# Editing a nanobody against an Aquimarina DUF1801 protein

An aspartate juts from a helix of the target, a DUF1801 domain-containing protein from Aquimarina, and meets both an arginine and a tyrosine of the starting nanobody. Around it lie other helical residues and a nearby loop. All structures and effects described here are computational predictions, assessed at the binding interface, and none has been measured.

Target sequence: MNPVETYIFEQSENKQQILTFFHDLFVNQYGLTANIKWKIPTYYGKTWVTYLNPDKKKDGIHVCFVRGNELSEKHSILKAEGRKMVKSMYVDSLDKIPYEQFIDCIKEAITLDKTVKYKAPNSKK

Starting nanobody: QVQLQESGGGLVQPGGSLRLSCAASGFTSSIFLARWYRQAPGEEREFVAFIIIRSGSTNYADSVKGRFTISRDNGKNTLYLQMNSLKPEDTAVYFCVADARRQRASWGQGTQVTVSS

Computed backbone of the complex, before any changes:
């Protein structure tokens, strides 16, 4: 069992189902490479595209886009919540996923990864 | 562990239809997500469709949207893929996949679909 699968199986039953759905979507539908970084599932194309962050207190998952600030502002399901780059959607049930809207987000994020060089926000060092 | 067996593949002419079936057994009440994938020779495996078991929500790859329908039989632990308006590009081995609680994804053996005149 690979590290991401082990991570997913260690979560609550509700979180496991949500994580499994997005993991399969990212890996098997969109061809992203999965890893565990910073103790959470991370997903890569050319660079880091998205990650899944289980909420510390609530029984749900934050689905996060690393370059959220570079995505179209029309994606109302994504919230910055004061973060400079990352935008995310909180999900606590498979039945509540706004799938068509999310697919628009992930398709754009993958296109961004392929076509626009990622430059980490730093102090130019 | 969930076990899956596909059937219904075969040879069909362009524009024709096929219905694939996937019978599930073993711990089937724990299945929460089911999918179809396909793989042509020399190609990467391609997502076709999924269904969320509890809600019945479905989604499709762009290449099959409007032509293929994923469904399930509530009483028979069977997943279906209705394929209409078939094209030569749909030629592939089709795999049924199920995600169940506390198990790795289960994959069927695959069934060949060939679309040729």
């Amino acid at each position: 069992m690979n590290p991401v699968e082990t991570y997913i199986f260690e979560q609550s039953e509700n979180k496991q189902q949500i994580l499994t759905f997005f993991h399969d979507l990212f890996v098997n539908q969109y061809g992203l490479t999965a890893n565990i970084k910073w103790k959470i599932p991370t997903y890569y194309g050319k660079t880091w595209v998205t990650y899944l962050n289980p909420d510390k207190k609530k029984d749900g998952i934050h689905v996060c886009f690393v370059r959220g600030n570079e995505l179209s502002e029309k994606h109302s399901i994504l919230k910055a919540e004061g973060r400079k780059m990352v935008k995310s959607m909180y999900v606590d049930s498979l039945d509540k996923i706004p799938y068509e809207q999310f697919i628009d987000c992930i398709k754009e994020a993958i296109t961004l990864d392929k076509t626009v060089k990622y430059k980490a926000p730093n102090s130019k060092k | 562990q969930v076990q899956l067996q596909e059937s219904g593949g075969g040879l069909v002419q362009p524009g024709g239809s096929l219905r694939l079936s996937c019978a599930a057994s073993g711990f089937t009440s724990s299945i929460f997500l089911a999918r179809w994938y396909r793989q042509a020779p020399g190609e990467e495996r391609e997502f076709v469709a999924f269904i969320i078991i509890r809600s019945g929500s479905t989604n499709y790859a762009d290449s099959v949207k409007g032509r293929f329908t994923i469904s399930r039989d509530n009483g028979k632990n069977t997943l279906y893929l209705q394929m209409n308006s078939l094209k030569p590009e749909d030629t592939a081995v089709y795999f049924c996949v199920a995600d169940a609680r506390r198990q790795r994804a289960s994959w069927g053996q695959g069934t060949q679909v060939t679309v040729s005149s």

Residues are numbered sequentially along each chain, without an antibody numbering scheme. Every edit is to the nanobody, and each mutant is built on and compared with the best design so far.

## 1. N59->R

N59, in CDR2, packs against the target's Y99 and hydrogen-bonds to it. With arginine there, predicted affinity is about the same, and the edit is not kept.

The nanobody shifts, and R59 bonds to the backbone of target D95 instead. Binder R102 gains contacts with target F9 and Q16, while binder D62 loses its salt bridge to target K107. The gains and losses may simply cancel.

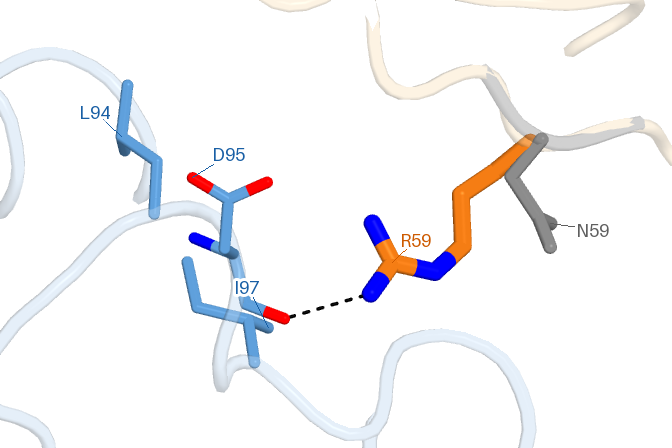
N59->R near target L94, D95 and I97, with the old binder laid onto the new pose; the old side chain is gray, the new one orange and target residues blue. Only one of the repeated predictions is pictured each time, with dashes for its possible hydrogen bonds; only those that persist from model to model count as bonds in the text.

## 2. F50->Y/R104->H

F50, in CDR2, rests against target F21 and Y99. R104, in CDR3, touches target M1 and forms a salt bridge with E5. This mutant scores above the starting design and becomes the best design so far.

Y50 keeps the same aromatic partners, while H104 packs against E5 and hydrogen-bonds to it. Elsewhere, binder I52 and S57 engage target D95, and a salt bridge from binder K65 to target E100 appears as the D62 bridge disappears. This comparison alone cannot divide the credit between the edits.

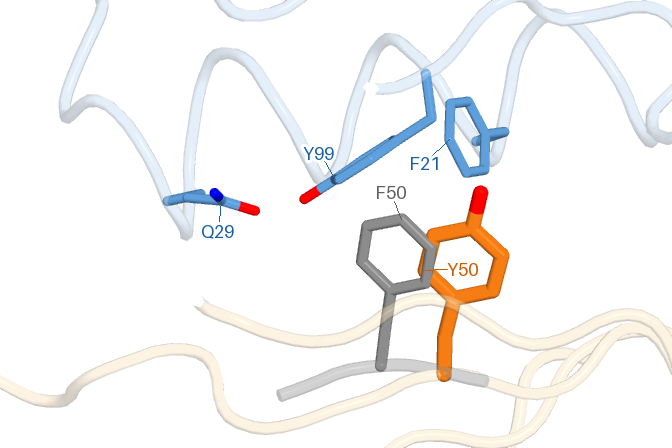
F50->Y with target F21, Q29 and Y99.

## 3. I52->L

I52, in CDR2, lies against the target's loop residues L94 and D95. The predicted effect of leucine is strongly negative.

The model finds no reliable way to dock this mutant. Leucine is as large and greasy as isoleucine but branches farther from the backbone, so precise shape probably matters here.

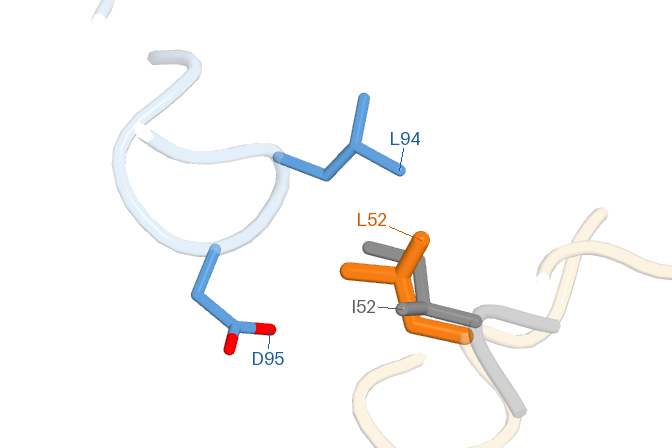
I52->L with target L94 and D95.

## 4. R101->L

In the best design so far, CDR3's R101 leans on target E13. Predicted affinity is higher with leucine, and the edit is carried forward.

L101 contacts both E13 and Q16, although binder L33 loosens from target F21. Glutamate and glutamine have hydrocarbon stems beneath their polar tips, and a compact nonpolar side chain may fit against those stems better than arginine does.

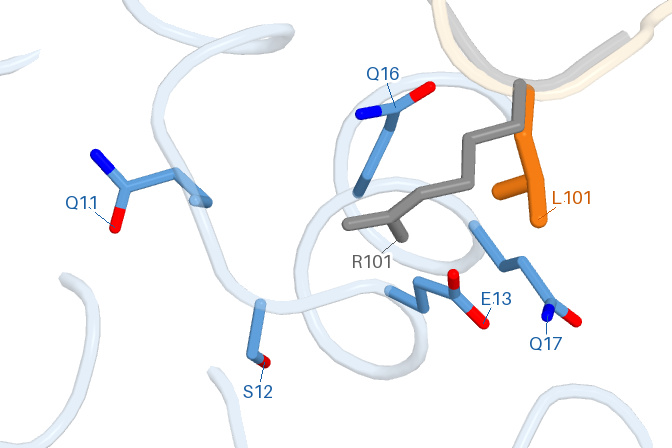
R101->L with target Q11, S12, E13, Q16 and Q17.

## 5. R35->Y

R35, in CDR1, packs against the target's helical aspartate, D24, and makes a salt bridge with it. The tyrosine mutant scores far below the best design so far.

Y35 still hydrogen-bonds to D24, but the charge pairing and packing are gone. A neutral hydroxyl is apparently a poor substitute for a positive group beside this carboxylate.

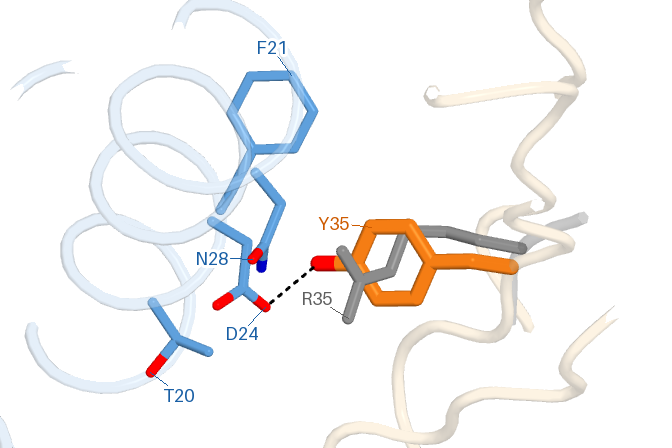
R35->Y with target T20, F21, D24 and N28.

## 6. F32->P

The ring of F32, in CDR1, spans target Q17, T20 and L94. By the model, the proline mutant is much less likely to bind.

No convincing complex emerges. The likely cost is the loss of a broad ring linking the target's helix and loop, and proline may also distort CDR1.

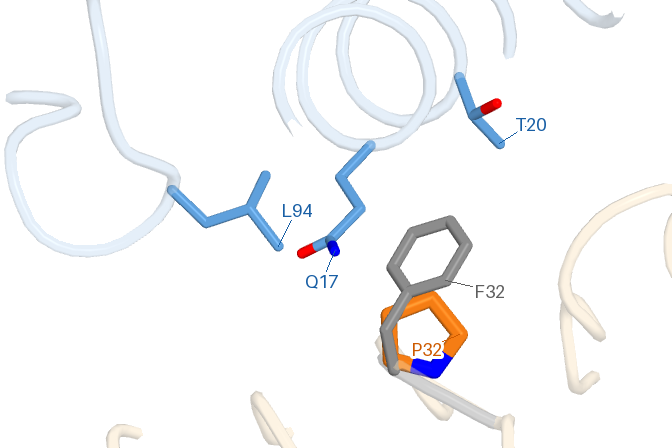
F32->P near target Q17, T20 and L94, with the mutant laid onto the earlier design's pose.

## 7. R102->V

R102, in CDR3, hydrogen-bonds to the backbone of target F9 and Q11, and its own backbone bonds to target Q16. Valine makes predicted affinity much lower.

V102 has no consistent contact with the target. It presumably lacks both the reach and the hydrogen-bond donors to engage those backbone carbonyls.

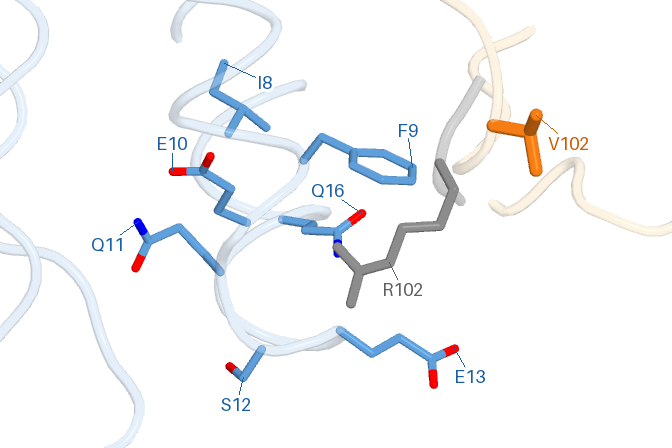
R102->V with target I8 through E13 and Q16.

## 8. R102->I

Isoleucine now replaces the same arginine, the partner of target F9, Q11 and Q16. The predicted effect is negative, and large.

I102 packs against F9, and binder L33 regains contact with target F21, but the hydrogen bonds from position 102 are lost. Nonpolar contact does not seem to make up for them.

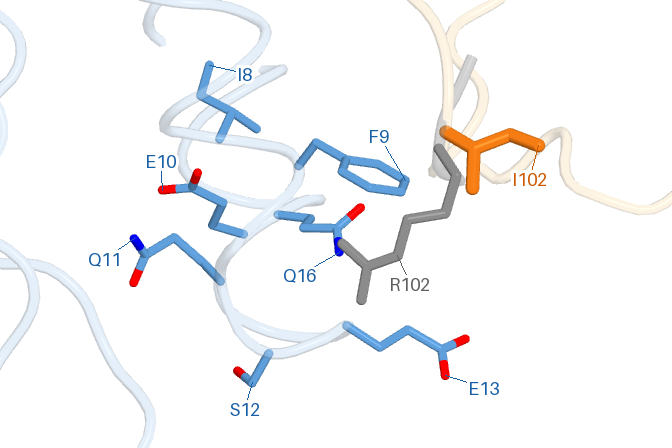
R102->I with target I8 through E13 and Q16.

## 9. S55->Y/R102->N

S55, in CDR2, hydrogen-bonds to target D95, while R102 holds target F9, Q11 and Q16. Together, these edits score far below the best design so far.

The model cannot place the mutant with confidence. Tyrosine may crowd the target's loop, and asparagine may be too short to stand in for arginine, but neither edit can be blamed separately.

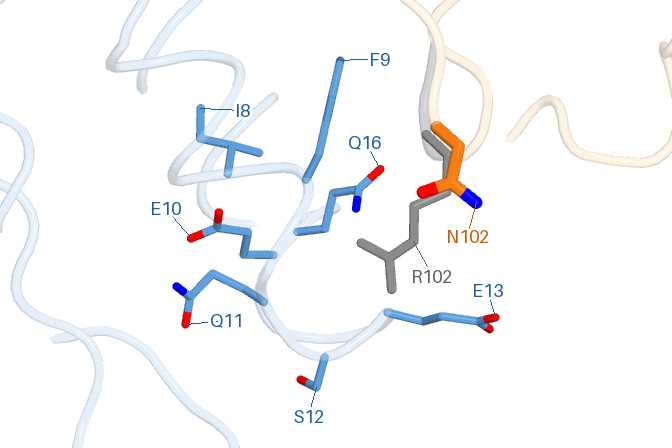
R102->N near target I8 through E13 and Q16, with the mutant laid onto the earlier design's pose.

## 10. L101->E

L101 sits against target E13 and Q16. With glutamate in its place, the model considers binding far less likely.

The nanobody adopts a different pose, in which E101 hydrogen-bonds to target Q29. Repulsion from the negatively charged E13 plausibly disfavors the original arrangement.

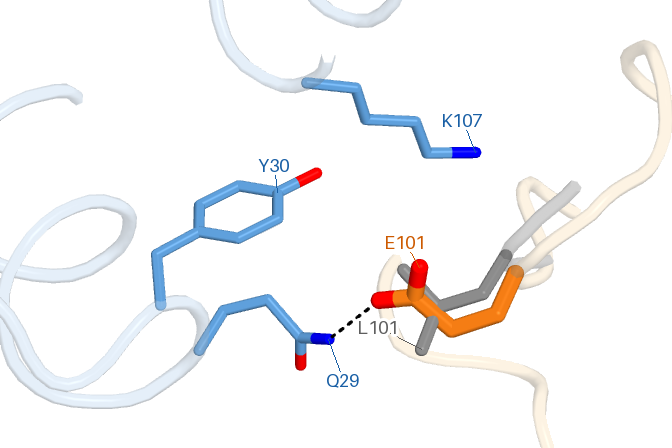
L101->E near target Q29, Y30 and K107, with the old binder laid onto the new pose.

## 11. I52->S

Serine replaces I52 where it meets target L94 and D95. Predicted affinity falls sharply.

S52 hydrogen-bonds to D95 but no longer covers L94, and binder F47 loses contact with target Y99. Modest packing gains by binder S55 and L101 do not compensate. Taken with the leucine mutant, this suggests that position 52 needs both nonpolar bulk and a particular shape.

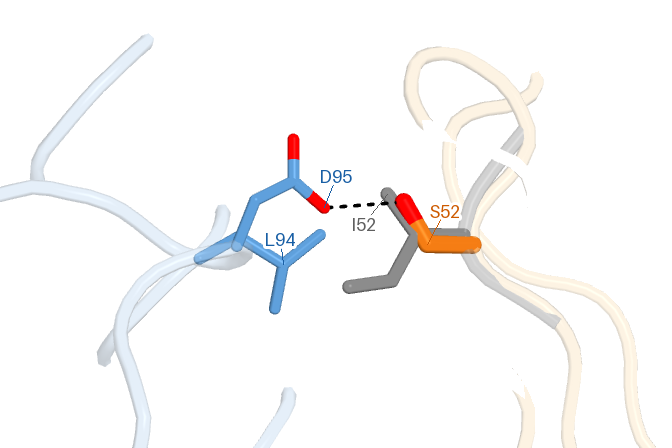
I52->S with target L94 and D95.

## 12. F32->L/H104->R

F32 covers target Q17, T20 and L94, and H104 packs against and hydrogen-bonds to target E5. The combined predicted effect is strongly negative.

No dependable pose is found. Leucine may be unable to cover the surface that the flat ring does, though this pair alone does not reveal which edit is responsible.

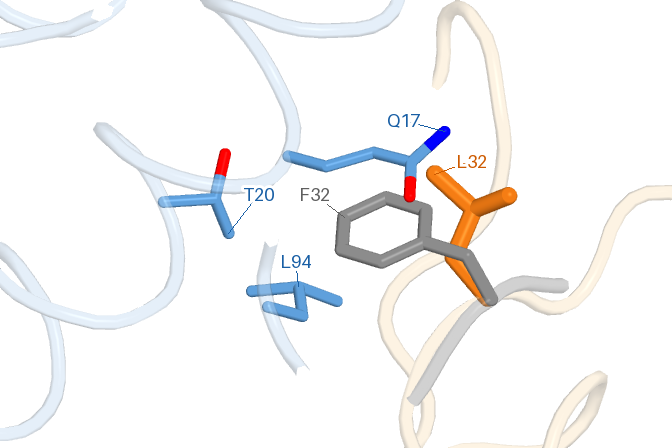
F32->L near target Q17, T20 and L94, with the mutant laid onto the earlier design's pose.

## 13. H104->R

Here only H104, the partner of target E5, is changed. The mutant scores level with the best design so far, so histidine stays.

R104 packs against E5 and forms a salt bridge, an apparently even trade. This points to F32->L as the damaging edit in mutant 12. It also hints that F50->Y drove the gain in mutant 2, although position 101 has changed since then.

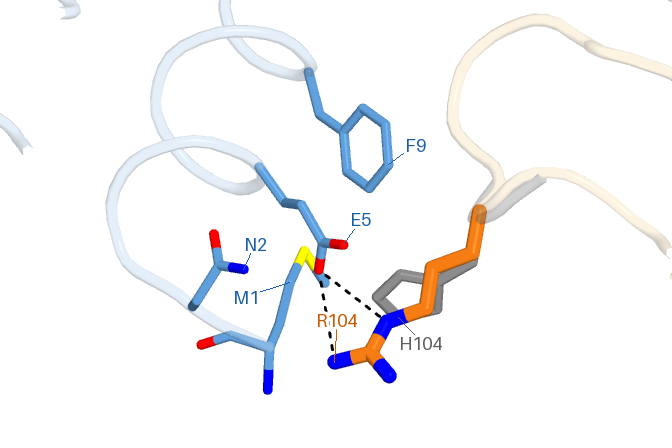
H104->R with target M1, N2, E5 and F9.

## 14. L101->H

Histidine takes over L101's place against target E13 and Q16. Predicted affinity is far lower.

H101 keeps both partners and even adds a hydrogen bond to Q16, so the contacts do not explain the drop. A rigid, polar ring may simply fit less comfortably than leucine.

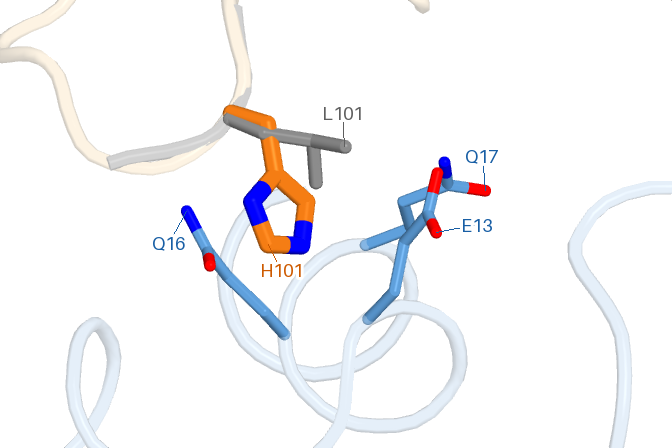
L101->H with target E13, Q16 and Q17.

## 15. L33->Y

L33, in CDR1, only grazes target F21. With tyrosine, the nanobody is more likely to bind, by the model, and the edit is kept.

Y33 packs against F21 and D24 and hydrogen-bonds to D24. Tyrosine probably suits this spot because it offers a ring to the aromatic neighbor and a hydroxyl to the acidic one. Elsewhere, binder R54 gains a salt bridge to target D95 as I52 loses contact with that residue.

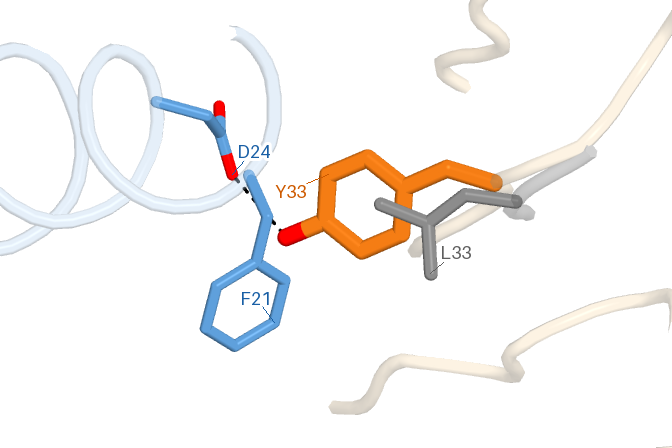
L33->Y with target F21 and D24.

## What the target wants from a binder

The best design overall is mutant 15, which carries L33->Y/F50->Y/R101->L/R104->H. It scores far above the starting nanobody, and its interface is predicted with confidence.

Final nanobody: QVQLQESGGGLVQPGGSLRLSCAASGFTSSIFYARWYRQAPGEEREFVAYIIIRSGSTNYADSVKGRFTISRDNGKNTLYLQMNSLKPEDTAVYFCVADALRQHASWGQGTQVTVSS

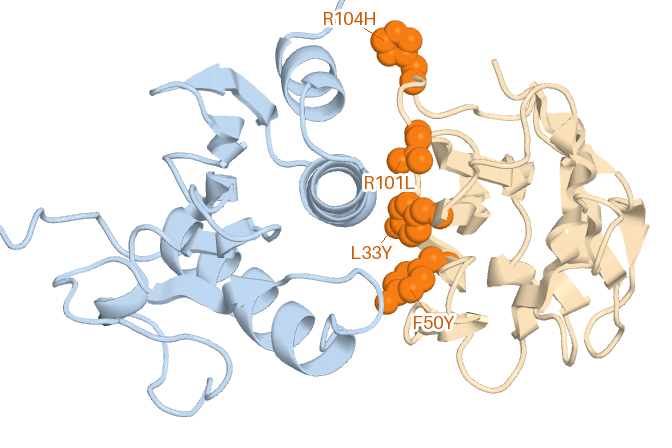
The final complex, with the target pale blue, the binder pale orange and side chains that differ from the start as orange spheres.

The predictions favor surrounding target D24 with a positive charge at binder position 35 and tyrosine hydroxyls at 33 and 37. They favor aromatic rings nearby, with Y33 and Y50 on target F21, and F32 across target Q17, T20 and L94. At the target's loop, binder I52 covers L94, while R54 and S55 supply polar partners for D95.

In CDR3, the model prefers leucine at 101, against target E13, Q16 and Q17. It also prefers arginine at 102, although only that residue's backbone bond to Q16 persists in the final complex. Either histidine or arginine at 104 can partner target E5.

The predictions argue against removing the ring at 32 or the charge at 35, reshaping I52, shortening R102, or placing glutamate or histidine at 101. A hydrogen bond from the new side chain is no guarantee of higher predicted affinity, especially when it replaces close packing or a salt bridge.